# Reshaping a minibinder against an H-NS family protein

The target was an H-NS histone family protein from Betaproteobacteria, or possibly one domain of it. Proteins of this family bind and organize bacterial DNA.

Target sequence: MKLDDDDYPPEKLAALRTVRKLVEFWNISPQELRGPLPPAPPAPAPGALPIRYRHPVSGETWDGQGEHPAWLRDALLKQGYTVDELKRAVTQPAGDDAA

The site included a folded patch of aromatic and aliphatic side chains, with charged residues nearby, and a proline-rich loop. The starting minibinder, 94 residues long, faced it with two helices and the loop between them.

Starting binder: SLRQEMEEAIYLSIKYAVAQIQIQVNNVLEDKPYYSIAYLRAFIRAIKGEKRFTKMARRSMRSRRIRRELLRLIRDLQRFINEAEQVLREKEAS

This is the structural model for those sequences.
Amino acid sequence: MKLDDDDYPPEKLAALRTVRKLVEFWNISPQELRGPLPPAPPAPAPGALPIRYRHPVSGETWDGQGEHPAWLRDALLKQGYTVDELKRAVTQPAGDDAA
Amino acid sequence: SLRQEMEEAIYLSIKYAVAQIQIQVNNVLEDKPYYSIAYLRAFIRAIKGEKRFTKMARRSMRSRRIRRELLRLIRDLQRFINEAEQVLREKEAS
Repeated sequence: MKLDDDDYPPEKLAALRTVRKLVEFWNISPQELRGPLPPAPPAPAPGALPIRYRHPVSGETWDGQGEHPAWLRDALLKQGYTVDELKRAVTQPAGDDAA
Repeated sequence: SLRQEMEEAIYLSIKYAVAQIQIQVNNVLEDKPYYSIAYLRAFIRAIKGEKRFTKMARRSMRSRRIRRELLRLIRDLQRFINEAEQVLREKEAS
């Protein structure tokens, strides 16, 4: 693994440090750094939305709409789960713990 | 190193954006009547933009692990484009 400063010109490294400072100062999310995703569509009919995602260990659930819950971010970024695994866990409730 | 930290941060940002795209593709596939043709065109354009950004980011990375992971994400993004385009074609045909 070659992860050292020799692979970036000093000017690029300085720019990247500046970008990091601006991101931290303005609380810019990773999504705000990209071009916008299209707006979310109108929500489905009012009432309880179907559960679309479930944490296989904690049992926390989400309907797939709106702001990502903290458990979802942790599962995807820190715990190594994939979106497909969280989606499948809805049809395999915690009571089925053979895994 | 600072370079390692920068590459990891960019990678995690892309990884999360791709996960968000996957979730939205799942919503499109599950709730097709709620998504207009205009929305789908804009969404497909956004996925293609993310794919282009991810390819450019990969070219700038030195970490072999991160380059490999970004290649996987590029393939995922292409799959999501294909799925969204199929939904769009179905709506245009009906």

Nothing here was measured at the bench: both the structures and the outcomes are computed predictions. A script chose the substitutions, and each mutant was compared with the current lead, the best design up to that point.

## 1. Q20->E/N27->D

The mutant Q20->E/N27->D ranked worse than the starting design. On helix 1, binder Q20 had hydrogen-bonded to target Q31 and rested against H68, while binder N27 bonded to target R52 and the G64 backbone. With both amides turned into acids, no reliable pose emerged. Losing hydrogen-bond donors may have mattered, though neither substitution was tested alone.

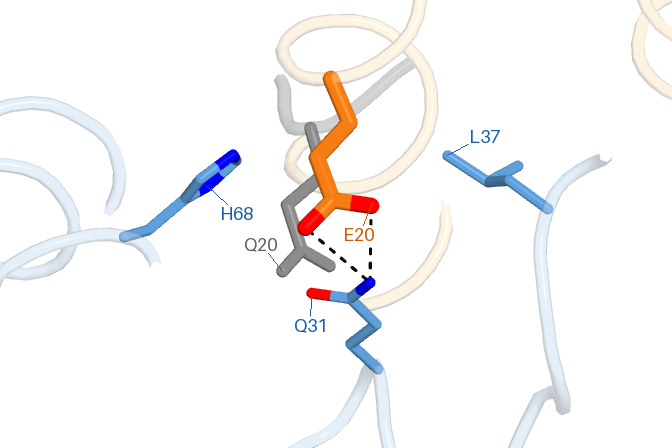
Q20->E near target Q31, L37 and H68, with the old side chain gray, the new one orange and target residues blue. The close-ups each come from a single predicted structure, whose polar contacts are dashed; only those that persist from model to model count as bonds in the text.

## 2. L2->V/Q22->S

Predicted affinity was lower for L2->V/Q22->S. Binder L2 had touched target R17, and binder Q22 had lain against target V83 while hydrogen-bonding to D84. The shorter replacements may have lacked the reach, but the pose was too uncertain to tell.

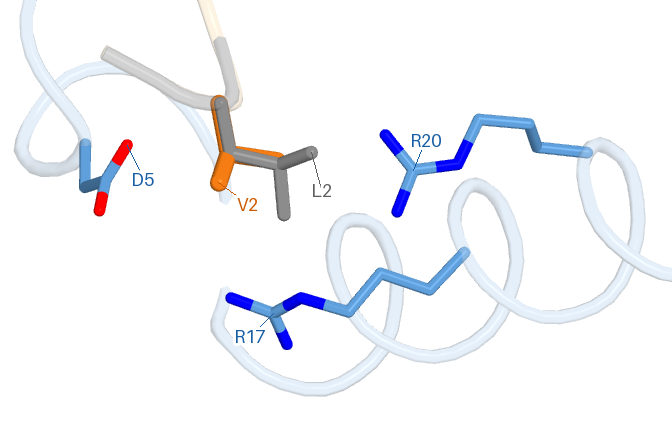
L2->V laid onto the earlier pose, near target D5, R17 and R20.

## 3. S13->R

S13->R left the ranking about the same and was not kept. This helix 1 serine had hydrogen-bonded to target R34, whereas arginine found no lasting partner. The binder shifted, bringing its Y16 and A19 against target L76, which perhaps offset the loss.

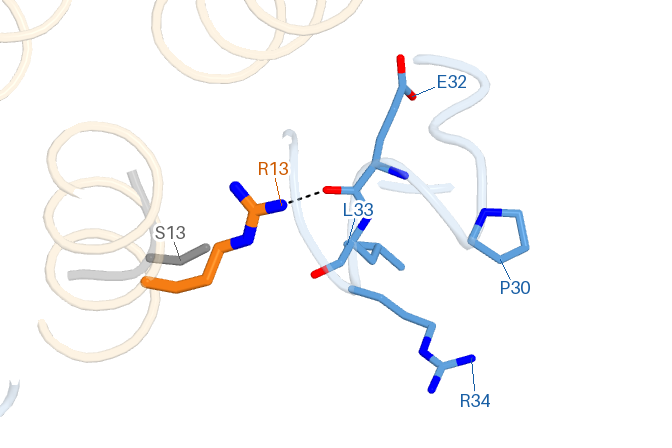
S13->R near target P30, E32, L33 and R34.

## 4. M6->Y/L12->F

M6->Y/L12->F ranked roughly level with the current lead, which stayed. Binder position 6 traded packing against target L16 for a hydrogen bond to the I28 backbone, and position 12 only grazed target L77 either way. The shifted pose gained contacts elsewhere but parted binder Y39 from target P38.

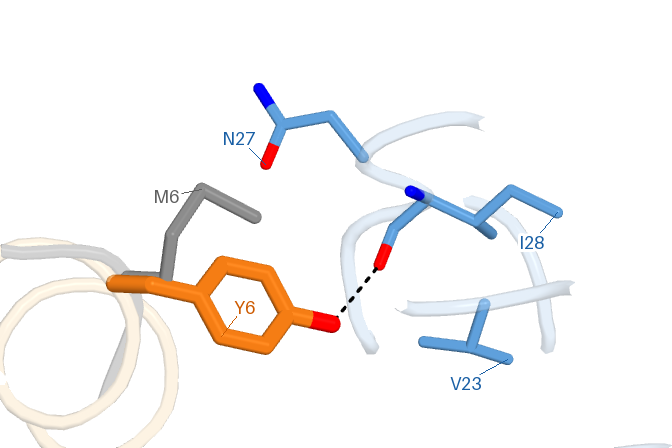
M6->Y near target V23, N27 and I28, with the old binder laid onto the new pose.

## 5. E30->D/Y34->R

E30->D/Y34->R was predicted to bind better and became the current lead. At the end of helix 1, binder E30 had formed a salt bridge with target K87; the shorter aspartate paired with target R52, which binder D31 released.

In the binder's loop, Y34 had simply leaned on target P44. Arginine lay along target P42 and P44 and hydrogen-bonded to Q65 and the backbone of P42 and A43. Proline-rich stretches offer carbonyl acceptors but few donors, which plausibly suits arginine. The pose also moved, and the gain belonged to the pair.

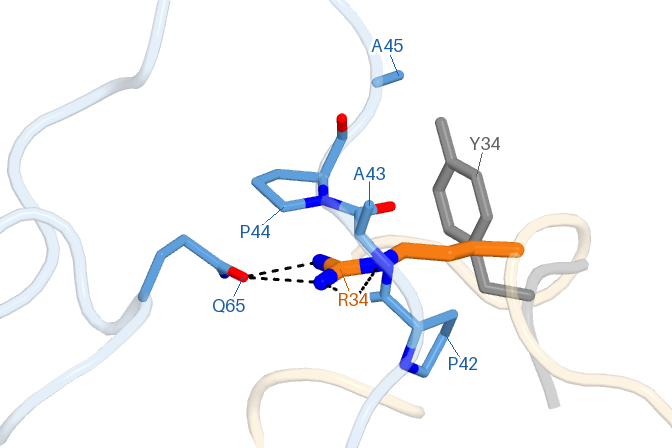
Y34->R near target P42, A43, P44 and Q65.

## 6. L2->R/A46->G

L2->R/A46->G made no real difference to the ranking and was set aside. Binder position 2 now had no stable contact with either side chain. On helix 2, glycine gave up alanine's contact with target P36, apparently a dispensable one.

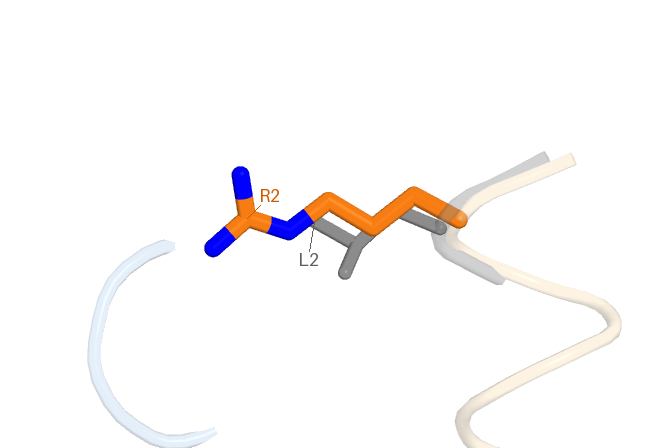
L2->R, with the old binder laid onto the new pose and no target residue close enough to draw.

## 7. Q22->I/R34->E

Q22->I/R34->E ranked far worse. Binder Q22 had engaged target V83 and D84, and binder R34 had held the proline-rich loop and Q65. Neither new side chain would normally donate a hydrogen bond, a possible reason the mutant could not be placed with confidence.

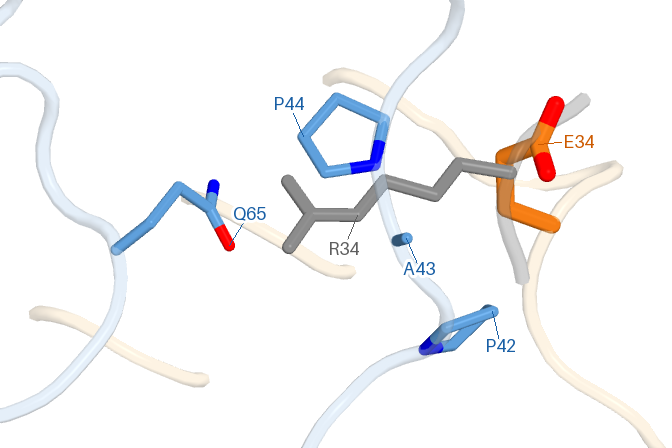
R34->E from the double mutant, near target P42, A43, P44 and Q65.

## 8. R34->E

On its own, R34->E was predicted to destabilize the complex. Again no dependable pose formed, probably because glutamate cannot replace arginine's bonds to the target's P42 and A43 carbonyls. The drop was smaller than in mutant 7, suggesting that Q22->I had added its own cost.

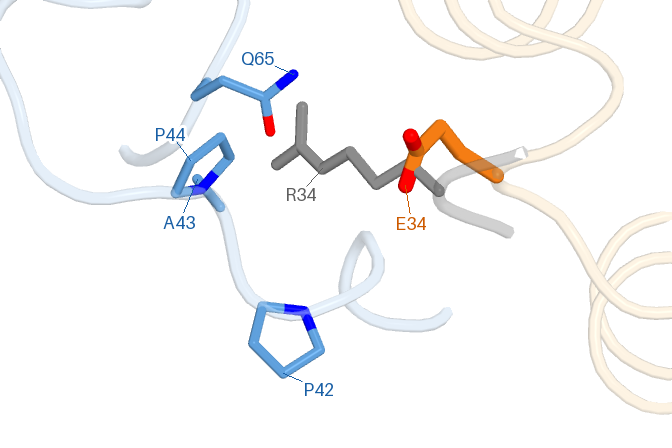
R34->E alone, near target P42, A43, P44 and Q65.

## 9. Q22->R/Y35->V

Q22->R/Y35->V was predicted to bind worse. It replaced the glutamine that met target V83 and D84, and a loop tyrosine that rested on target P42. Arginine might in principle pair with D84, but the pose was unresolved, and the two effects could not be separated.

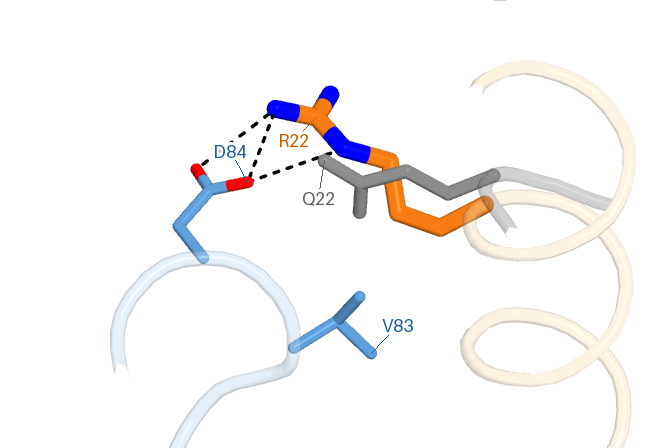
Q22->R near target V83 and D84.

## 10. Y16->M

Predicted affinity was higher with Y16->M, which was carried forward. The helix 1 tyrosine had hydrogen-bonded to target H68 and touched R73, L76 and L77. Methionine gave up that bond and nestled against H68, L76 and L77, so a flexible nonpolar chain may fit this patch better. As the pose adjusted, binder K15 reached target L77, and binder E50 and F53 engaged target R34.

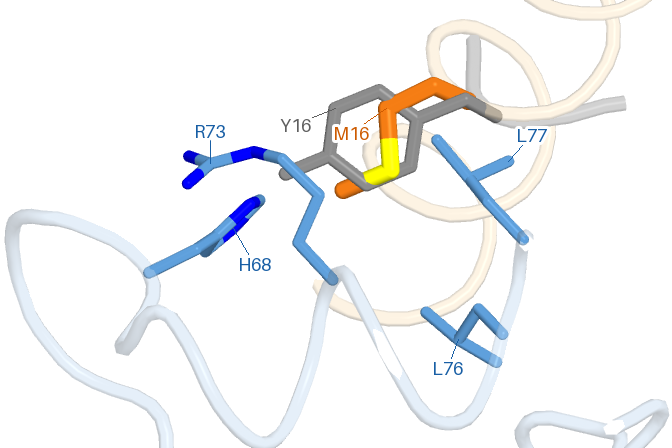
Y16->M near target H68, R73, L76 and L77.

## 11. Y39->P

Y39->P ranked far below the current lead. The binder's tyrosine, on helix 2, had lain against target P39 and P41, and the mutant had no trustworthy pose. Proline removed an aromatic face well suited to those rings and may also have distorted the helix.

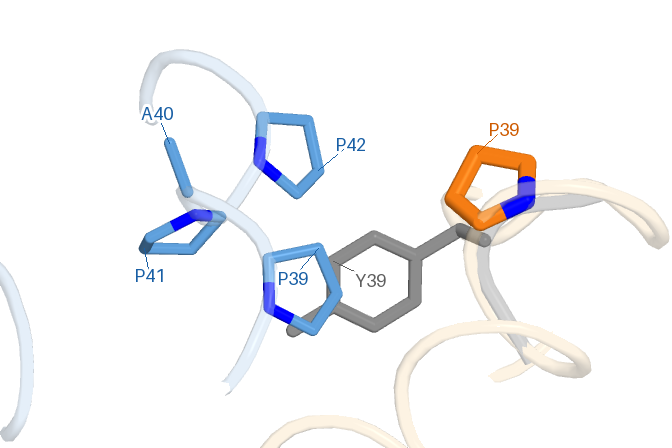
Y39->P laid onto the earlier pose, near target P39, A40, P41 and P42.

## 12. R34->A

R34->A was predicted to destabilize the complex greatly. Alanine retained none of the binder arginine's contacts with target P42, A43, P44 and Q65, and a new bond from binder N27 to target R52 did not compensate. Since no acid was introduced, this pointed to the value of the arginine itself.

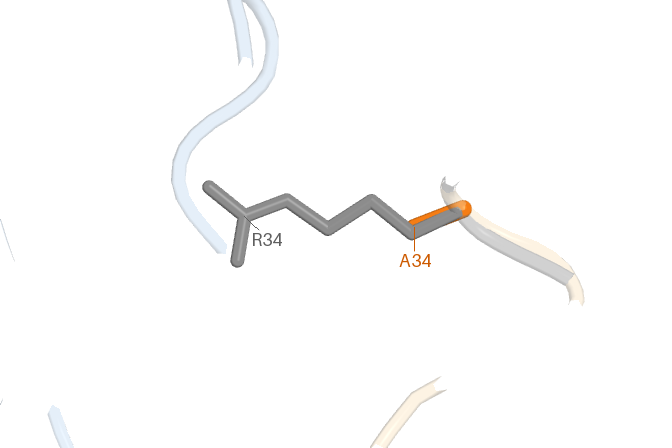
R34->A, with the old binder laid onto the new pose and no target residue close enough to draw.

## 13. A46->Y

A46->Y ranked better and became the current lead. From helix 2, alanine had reached only target P38, whereas tyrosine spread across L37, P38 and P39. Aromatic rings pack well against prolines, a likely source of the gain. In the adjusted pose, binder Y39 also met target A40, while binder Q20 lost its packing against target H68.

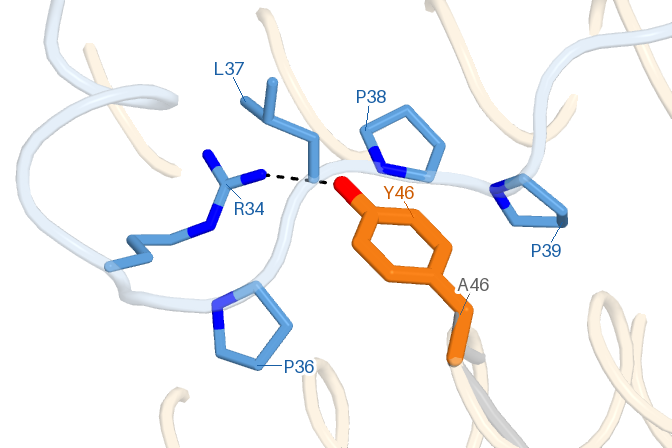
A46->Y near target P36, L37, P38 and P39, with the old binder laid onto the new pose.

## 14. I23->V

The substitution I23->V lowered predicted affinity. This helix 1 isoleucine had sat among target Y53, W62 and V83. Valine kept both aromatics and touched G64 but lost V83, suggesting it was too short to fill the space. The shift also parted binder M16 from target L76 and broke binder Q20's hydrogen bond to target H68.

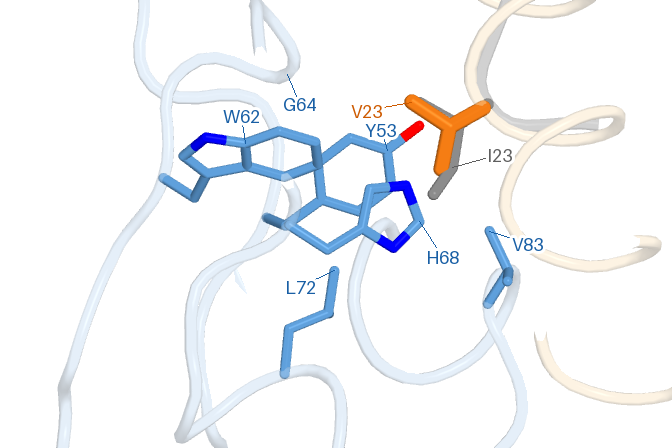
I23->V near target Y53, W62, G64 and V83.

## 15. I10->M

I10->M ranked worse. Neither side chain at this helix 1 position held the target steadily, so direct contacts did not explain the result. The effect may have been indirect: the pose moved, binder R34 and Y35 stopped packing against target P42, and binder Q20 lost its bond to target H68.

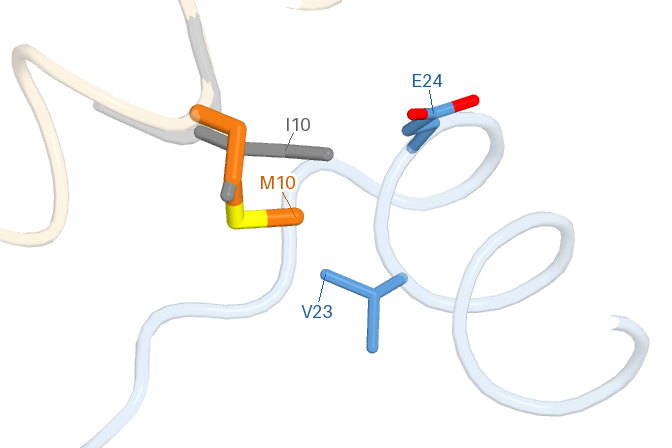
I10->M near target V23 and E24, with the old binder laid onto the new pose.

## 16. N27->L

Weaker binding was predicted for N27->L. The binder's asparagine had hydrogen-bonded to target Q65 and the G64 backbone. Leucine could only rest against target R52 and Q65, and binder D30 lost a salt bridge it had by then formed with target K87. The position seemed to call for a polar amide.

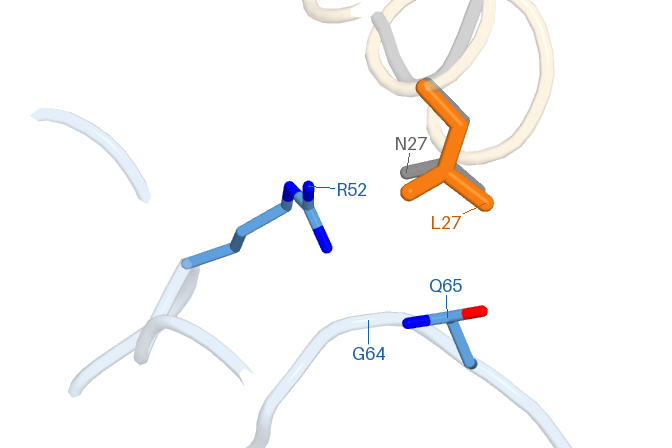
N27->L near target R52, G64 and Q65.

## 17. F43->Y/A57->V

F43->Y/A57->V was predicted to stabilize the complex, and both helix 2 substitutions joined the current lead. Binder position 43 lay against target P39 with either ring, and position 57 made no lasting contact before or after. The contacts therefore left the gain unexplained.

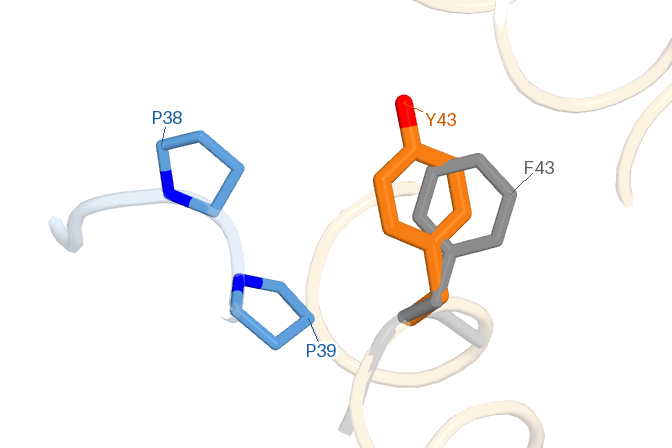
F43->Y near target P38 and P39.

## 18. E8->R

With E8->R the ranking was essentially unchanged, and the current lead stood. Neither residue at this helix 1 position engaged the target consistently, which may be why reversing the charge mattered so little.

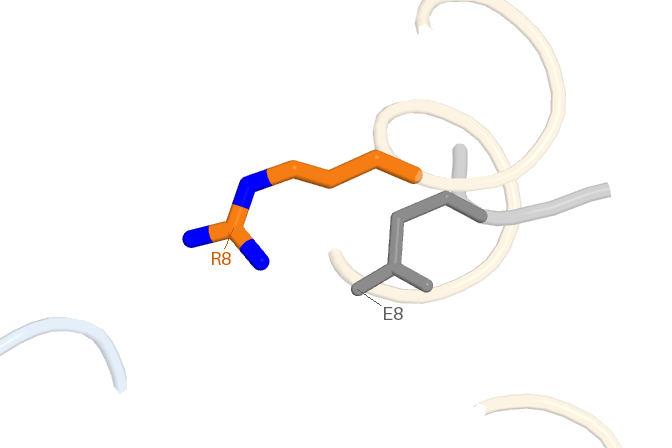
E8->R, with no target residue close enough to draw.

## 19. R34->P

Predicted affinity fell sharply with R34->P. The binder's arginine had bonded to target Q65 and the P42 backbone, whereas proline, which has no donor, merely brushed P42. Binder N27 and K32 gained bonds to target R52 in the shifted pose, but binder D30 lost its salt bridge to target K87.

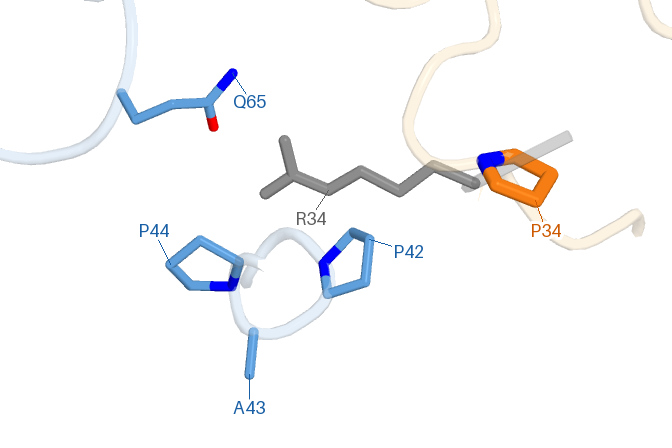
R34->P near target P42, A43, P44 and Q65.

## The resulting design

Mutant 17 was the best overall and ranked far better than the start, with a confidently predicted interface. It carried Y16->M/E30->D/Y34->R/F43->Y/A46->Y/A57->V.

Final binder: SLRQEMEEAIYLSIKMAVAQIQIQVNNVLDDKPRYSIAYLRAYIRYIKGEKRFTKMVRRSMRSRRIRRELLRLIRDLQRFINEAEQVLREKEAS

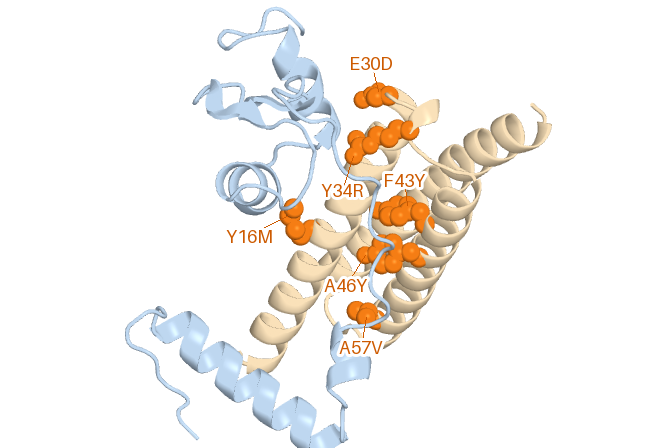
The final complex, with the target pale blue, the binder pale orange and side chains that differ from the start as orange spheres.

## What this target wants from a binder

On helix 1, the predictions favored a nonpolar center: methionine at 16 against target H68, R73, L76 and L77, and isoleucine at 23 against target Y53, W62 and V83. Around it, the best design kept amides at 20, 22, 26 and 27, hydrogen-bonded to target H68, D84, Y53 and G64 respectively, although 26 was never varied. Aspartate at 30 bridged target R52 and K87.

Along the target's proline-rich loop, the predictions favored arginine at binder position 34, a long donor able to reach both the target backbone and Q65. Tyrosines at binder positions 35, 39, 43 and 46 supplied flat faces for the prolines, with the clearest support at 46.

The predictions argued against an acid, alanine or proline at binder position 34, proline at 39, a smaller side chain at 23, leucine at 27 and methionine at 10. Replacing the amides at 20 or 22 also fared poorly, though only ever alongside another substitution.